Side-chain replacements in an antibody against a NIPSNAP protein

The target is a NIPSNAP domain-containing protein from Burkholderiaceae. The site is a mostly helical surface that mixes charged and hydrophobic side chains, and the binder is an antibody Fv.

Target sequence: MIIELRTYKLKVGALEQYVRLYREHGYALQSRALGEPLGWYTVDGGILSTVISLWRYDSHEDRAQKRANLAANQDWQAYLREVSPLFEAMNNQFLVPIQLGAEART

Starting design: VH: QVQLVQSGAEVKKPGASVKVSCKASGYDITKHGMNWMRQAPGQGLEWMGWIFRFEEEITYADKFQGRVTFTLDTSISTAYMELSRLRSDDTAVYYCARDSFIKGGMSMVIAIWGQGTLVTVSS VL: DVVMTQSPLSLPVTLGQPASISCRSSQSLVRSNGYNNLHWYLQKPGQSPQLLIYLASNRASGVPDRFSGSGSGTDFTLKISRVEAEDVGVYYCMQNLQEPFTFGQGTKLEIK

The two are predicted to dock like this:
């Protein structure tokens, strides 16, 4: 199992427009292809105008296949072209869960 | 004005590689897909794939998978198509073309084309 | 792959007369939103292709209104109401609904 953390840096003033376009045109397509995200967040302090999302996959191969299927969807590609002018940068990190508080006892 | 200017004609031997450049001006090449097509002499158009660096996505048509590589150099606003293990039937004019989002219909359309690059493969 | 079939492949036309070109796809090109991912290009002699019609029926910027597109699903038509000398070239339909994107064989329009 792997977790992908995605960080999107939007242009100053573009965050609300990005979130609206994602809600209207991106979320359903992406979640149908990748599954429901673990979470979506804005940064409230630190590097502002930033969105963070977390995605769970069974493996790197699982992620590659699901993202290839998403990329072949022309509605998704149109969405990406619409939102790309709003972005300054994108970054991702792959995470492995740390087992904490997994107590077998009552 | 948005323009795509391609590198000049090339003559290659079978088994060689060719790298065609496509210099973009008037827009940010990371915000649009760059498509590549080819046209053999006296023949129709064939789509080879596209590169869209927004989510590091590249698509190669299955026919060219393993022989073609698309790259971008954003510092000089230039796209590249490299085709390896050339054969005589790879002789064609190669085109780069930018897609654009069309809000009516929520679609992309390939509208702006480079002038084409003739690649001749002969022994 | 989606096969795009054009008819006719050669179209000699008298100046000032109408012309019509048919394009048929092996699969429906209509999307869930009702639009058709079918486009028409003209390649004039010695030039790159240029977009004429997008999404079946919309004229691209700068394209004269004597050009029109129609159709839906699998059957599409490009019409020229009065052919002019500058309309000479090869016309292609193209679909970008399903990868690989595919073109018709081309229709060569000539003045007879």

Binder residues are labelled HC (heavy chain) or LC (light chain) and numbered sequentially along each chain; unlabelled residues belong to the target. The site runs mainly from A71 to P85, joined by helical H25, F87 in a loop and M90 on a strand. All structures and outcomes here come from computation, with no affinity measured. Each mutant is compared with its parent, the best design so far, and only an improvement is carried forward.

The first mutant, LC E99F, replaces a CDR-L3 glutamate that grazes A71, A72 and Q74. Its predicted consequence is that binding worsens greatly. No reliable pose emerges, and the glutamate's faint contacts do not explain so large a loss.

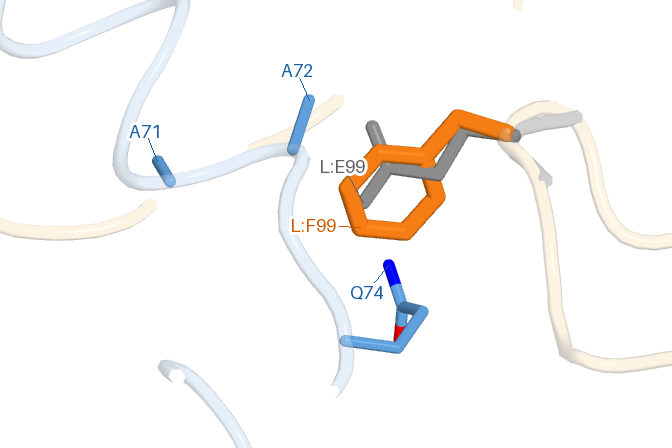
LC E99F overlaid on the parent's pose near A71, A72 and Q74, with the old side chain gray, the new one orange and target residues blue. Dashes in these pictures mark polar contacts in a single prediction; the description keeps to bonds found in a majority of the models.

HC M108Y changes a CDR-H3 methionine lying against Q77, A78 and R81. The computed effect on binding is favorable, and this mutant becomes the parent. Tyrosine keeps that packing and adds a hydrogen bond to Q74, while HC D99 now packs against its salt-bridge partner R81. The ring probably covers the same surface as methionine while offering a polar group to the neighboring glutamine.

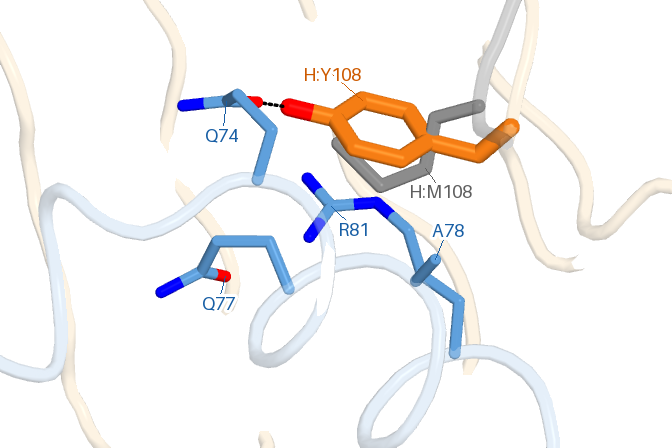
HC M108Y with Q74, Q77, A78 and R81.

HC M106R replaces another CDR-H3 methionine, which rests on H25. With this replacement, recognition of the target is predicted to improve, so it joins HC M108Y in the parent. Arginine still rests on H25, now hydrogen bonds to it, and forms a salt bridge with E82. Its long stem likely stands in for methionine while its charged tip complements the nearby acid.

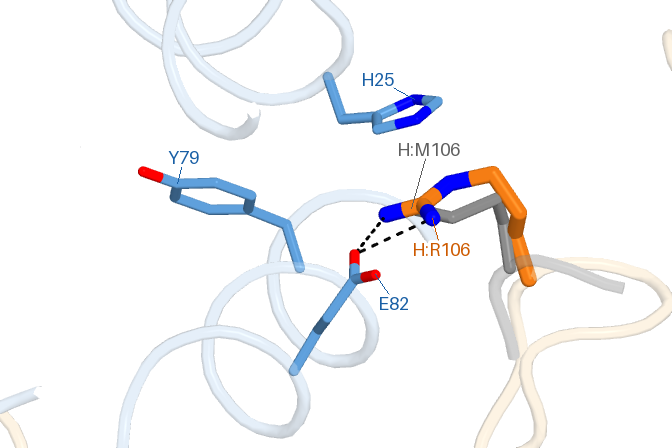
HC M106R with H25, Y79 and E82.

HC F101R exchanges a CDR-H3 ring that covers A78, R81 and E82. Under this replacement, the modelled interface becomes much weaker. The arginine finds no lasting contact and the pose shifts: HC K31 loses its hold on S84, HC E57 hydrogen bonds there instead, and HC E56 pairs with R6 and R67. Losing the ring and placing a positive charge near R81 may both unsettle the original arrangement.

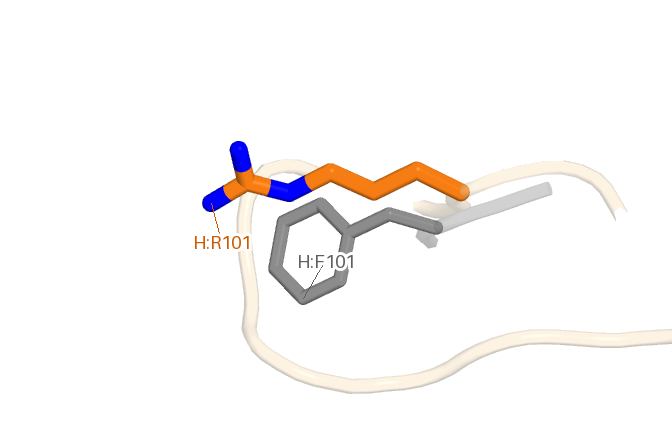
HC F101R, with the parent overlaid on the new pose and no target residue close enough to draw.

HC D99Q/LC R31K alters the CDR-H3 aspartate that salt-bridges R81 and the CDR-L1 arginine that salt-bridges D75. The expected effect on affinity is severely detrimental. The complex has no dependable pose. Glutamine lacks the charge, and lysine lacks arginine's reach and broad tip, but this mutant cannot separate their effects.

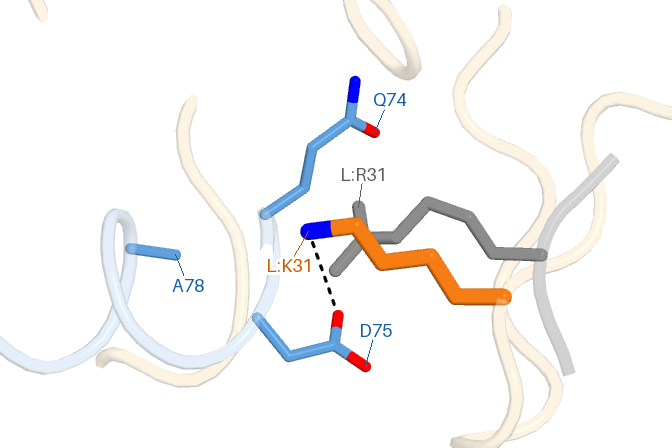
LC R31K with Q74, D75 and A78.

LC R31T changes only the arginine paired with D75. Here the prediction is that binding worsens sharply. The antibody cannot be placed with confidence. Threonine is short and neutral, which suggests that a long, positive side chain reaching D75 helps anchor the light chain.

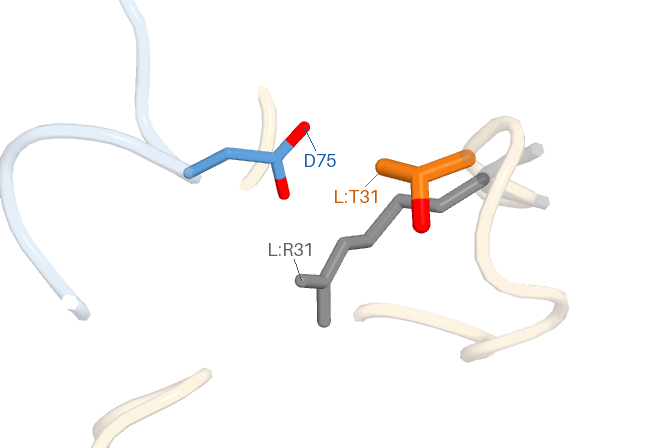
LC R31T overlaid on the parent's pose beside D75.

HC E55Q/Y108D replaces a CDR-H2 glutamate that pairs with R6 and R67 and touches L80 and M90, along with the tyrosine contacting Q74, Q77, A78 and R81. The computed effect on binding is strongly detrimental. No trustworthy pose results. A small, charged aspartate plausibly cannot cover the tyrosine's patch, though neither replacement is tested alone.

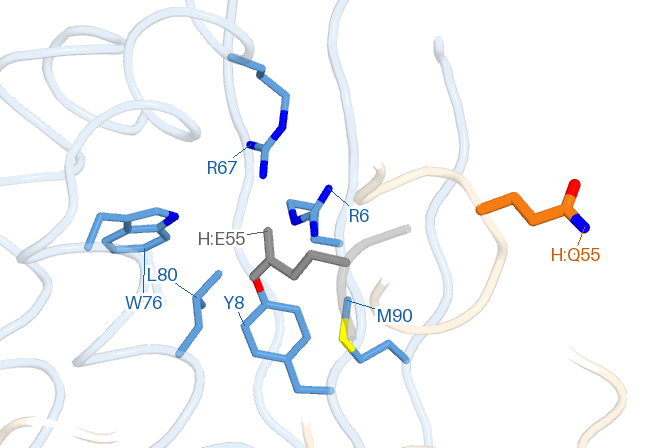
HC E55Q overlaid on the parent's pose near R6, R67, L80 and M90.

HC F101S/LC E99P changes the ring over A78, R81 and E82 and the glutamate that brushes Q74. Should both replacements be made, recognition is predicted to deteriorate. Serine touches only R81, and proline packs against Q74. Elsewhere, HC K31 loses its hydrogen bond to the S84 backbone and HC R106 its salt bridge with E82. Reduced packing is a plausible cause, but proline may also contribute by constraining its loop.

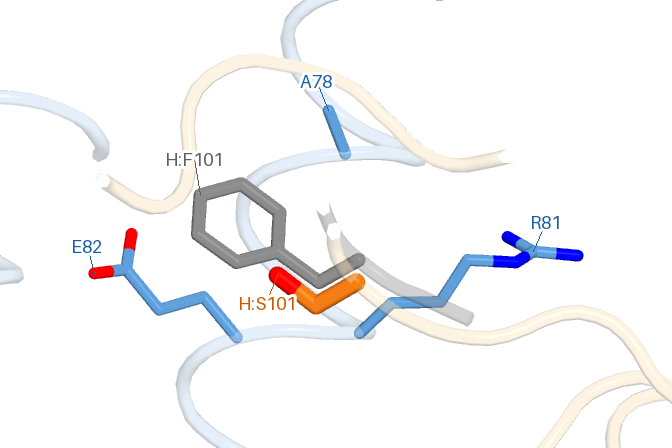
HC F101S with A78, R81 and E82.

HC F101L puts leucine in place of that same ring on A78, R81 and E82. Under this replacement, the interface is expected to become weaker. Leucine keeps R81 and E82 but misses A78, and HC F52 loses contact with S84. Since arginine and serine also give up A78, the position seems to need phenylalanine's broad, flat shape as well as its hydrophobicity.

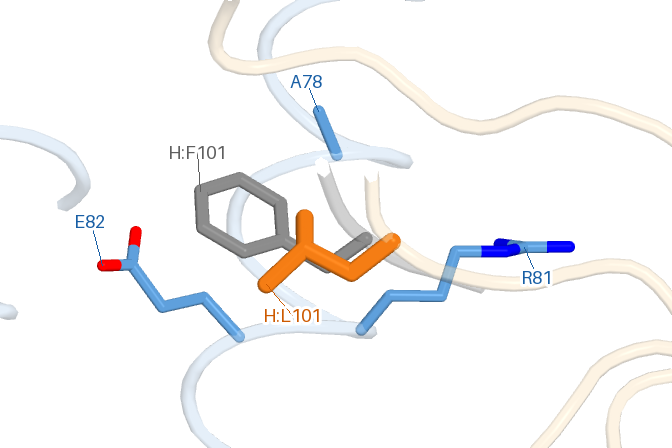
HC F101L with A78, R81 and E82.

HC D99N converts the acid paired with R81 into its amide. The predicted effect on affinity is very damaging. No reliable pose is found. Asparagine is nearly the same size as aspartate, so the missing charge is the likeliest cause, consistent with the earlier mutant carrying glutamine here.

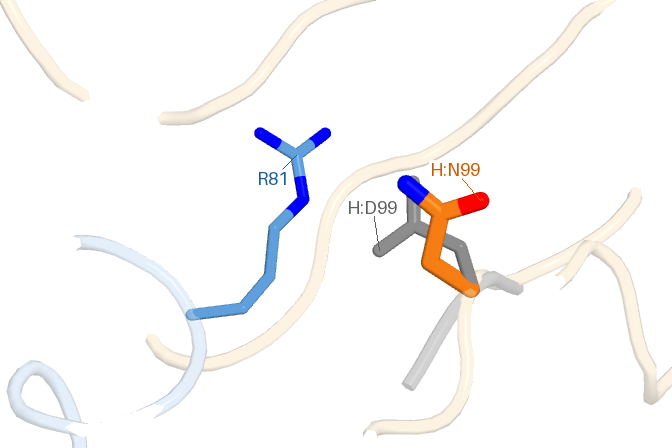
HC D99N overlaid on the parent's pose beside R81.

HC F54Y adds a hydroxyl to a CDR-H2 ring nestled among L80, V83, S84, F87 and M90. The computed consequence is that binding worsens greatly. The pose becomes uncertain. This largely hydrophobic pocket probably has little room for a hydroxyl, or no partner to compensate for taking it out of water.

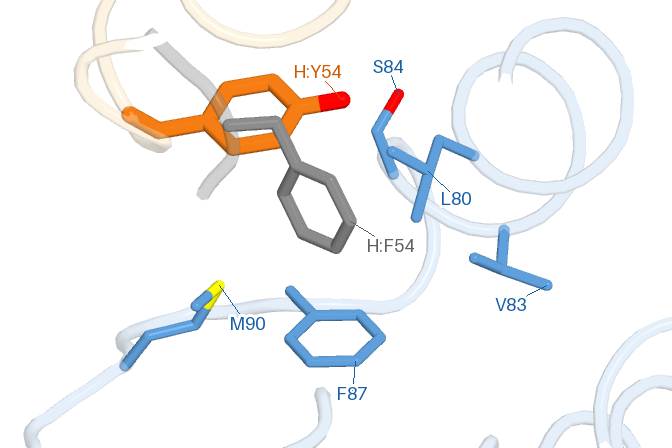
HC F54Y overlaid on the parent's pose among L80, V83, S84, F87 and M90.

HC F52T/F54M replaces that pocket ring and its CDR-H2 neighbor, which lies on L80, R81 and S84. The modelled effect on binding is highly unfavorable. There is no dependable pose to inspect. Small threonine and flexible methionine likely fail to reproduce the aromatic surface around L80, though their separate shares are unknown.

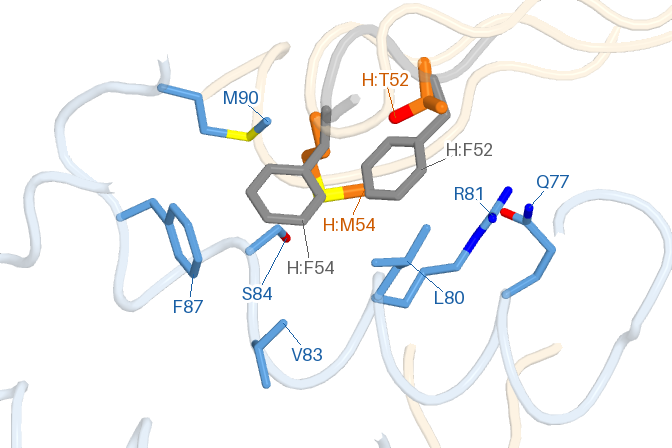
HC F52T/F54M overlaid on the parent's pose near L80, R81, V83, S84, F87 and M90.

HC K31Q changes a CDR-H1 lysine that touches S84, hydrogen bonds to the backbones of S84 and F87, and also bonds to S84 through its own backbone. With this replacement, recognition is expected to continue about unaltered, and the parent keeps lysine. Glutamine retains the bond from its own backbone and leans on P85. The lysine's side-chain bonds apparently add little, or the P85 contact offsets their loss.

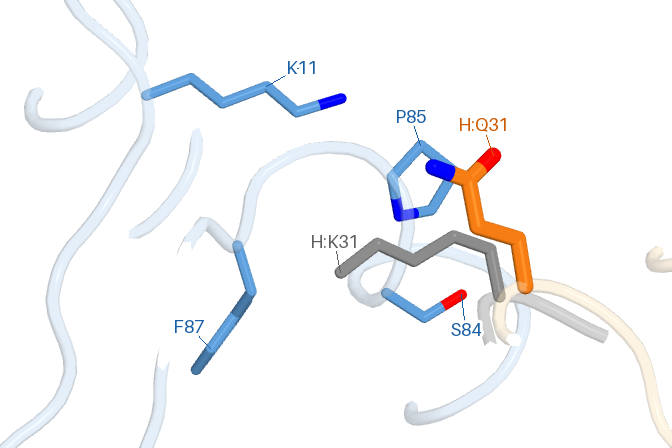
HC K31Q with K11, S84, P85 and F87.

HC R106Y/S107Q replaces the arginine engaging H25 and E82 and an adjacent serine that skims A78. Under this pair, the predicted interface becomes weaker. Tyrosine packs against H25, A78, Y79 and E82 and hydrogen bonds to E82, while glutamine only grazes Q74 and A78. Broader packing may not repay the lost salt bridge and H25 hydrogen bond, although the glutamine could share responsibility.

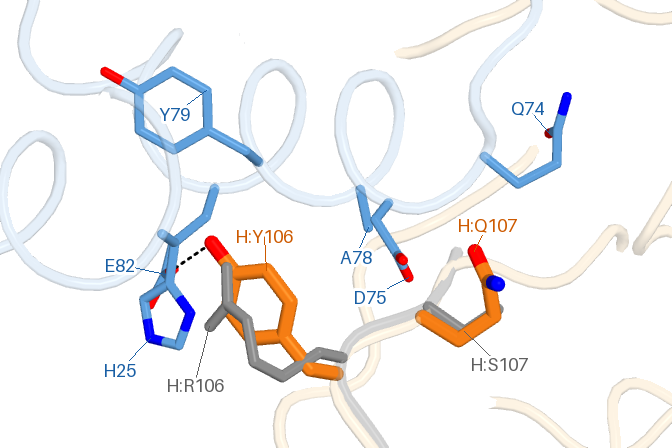
HC R106Y/S107Q with H25, Q74, A78, Y79 and E82.

LC N33K/F101A changes a CDR-L1 asparagine with no persistent target contact and a CDR-L3 ring resting on Q74. The expected effect on affinity is strongly detrimental. Neither new residue holds a contact, HC E57 loses its hydrogen bond to Q77, and HC Y108 leaves A78. The ring may support neighboring heavy-chain contacts, but an effect of the added charge cannot be excluded.

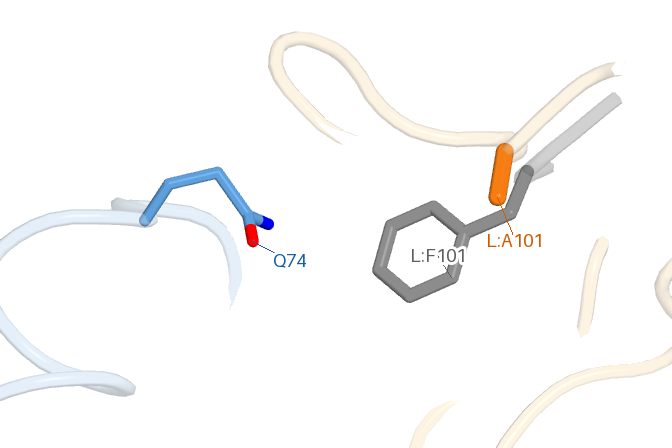
LC F101A beside Q74.

HC E55S/LC E99F replaces the glutamate that pairs with R6 and R67 and touches L80 and M90, together with the glutamate brushing Q74. The predicted consequence is that binding improves, and this mutant becomes the parent. Serine gives up the salt bridges and only skims L80, while phenylalanine lies against A72 and Q74. HC Y108 gains packing on Q74, and HC F52 loses S84. Better coverage around Q74 may help, yet LC E99F alone fares far worse in the starting design. Its value thus seems to depend on the serine, the inherited CDR-H3 replacements or both, and neither new replacement can take sole credit.

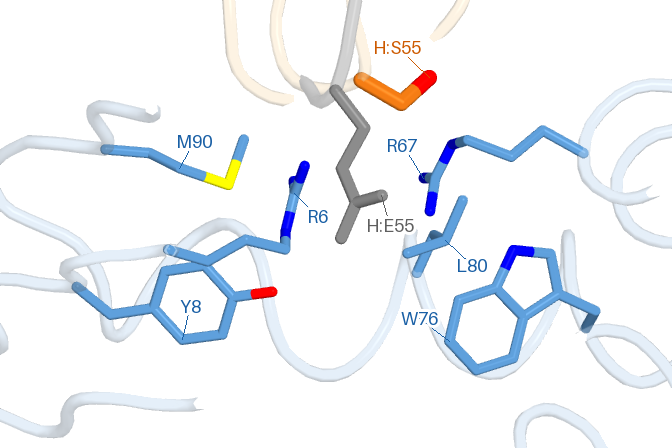
HC E55S near R6, R67, L80 and M90.

The best design overall carries HC E55S/M106R/M108Y and LC E99F. It is predicted to bind far better than the start, with a confidently modelled interface.

Final design: VH: QVQLVQSGAEVKKPGASVKVSCKASGYDITKHGMNWMRQAPGQGLEWMGWIFRFSEEITYADKFQGRVTFTLDTSISTAYMELSRLRSDDTAVYYCARDSFIKGGRSYVIAIWGQGTLVTVSS VL: DVVMTQSPLSLPVTLGQPASISCRSSQSLVRSNGYNNLHWYLQKPGQSPQLLIYLASNRASGVPDRFSGSGSGTDFTLKISRVEAEDVGVYYCMQNLQFPFTFGQGTKLEIK

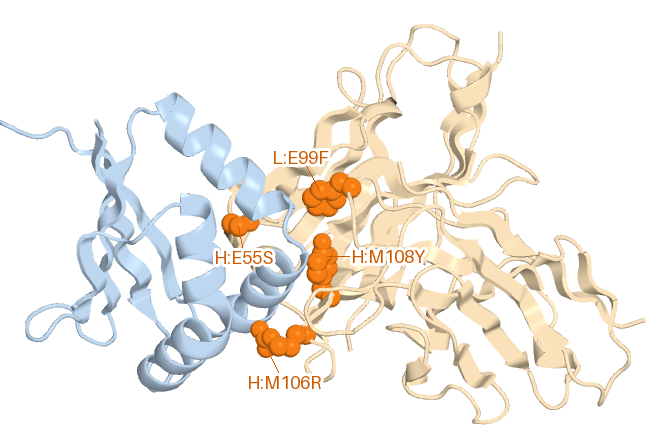
The final complex, with the target pale blue, the binder pale orange and side chains that differ from the start as orange spheres.

Against this target, the predictions favor aromatic packing along the helical surface, combined with matched charges. They prefer phenylalanine at HC 54 in the pocket of L80, V83 and F87, phenylalanine at HC 101 across A78, R81 and E82, and tyrosine at HC 108 to pack and hydrogen bond to Q74. HC F52 and LC F101 also look worth keeping, though the evidence comes from paired replacements. The favored charges are aspartate at HC 99 for R81, arginine at LC 31 for D75, and arginine at HC 106 for E82 and H25.

HC 31 accepts lysine or glutamine, and the salt bridges of HC E55 are dispensable at least when serine there accompanies LC F99. The predictions argue against neutralizing HC D99 or LC R31, adding a hydroxyl to HC F54, shrinking or charging HC F101, and assuming that LC F99 helps outside the combination in which it is favored.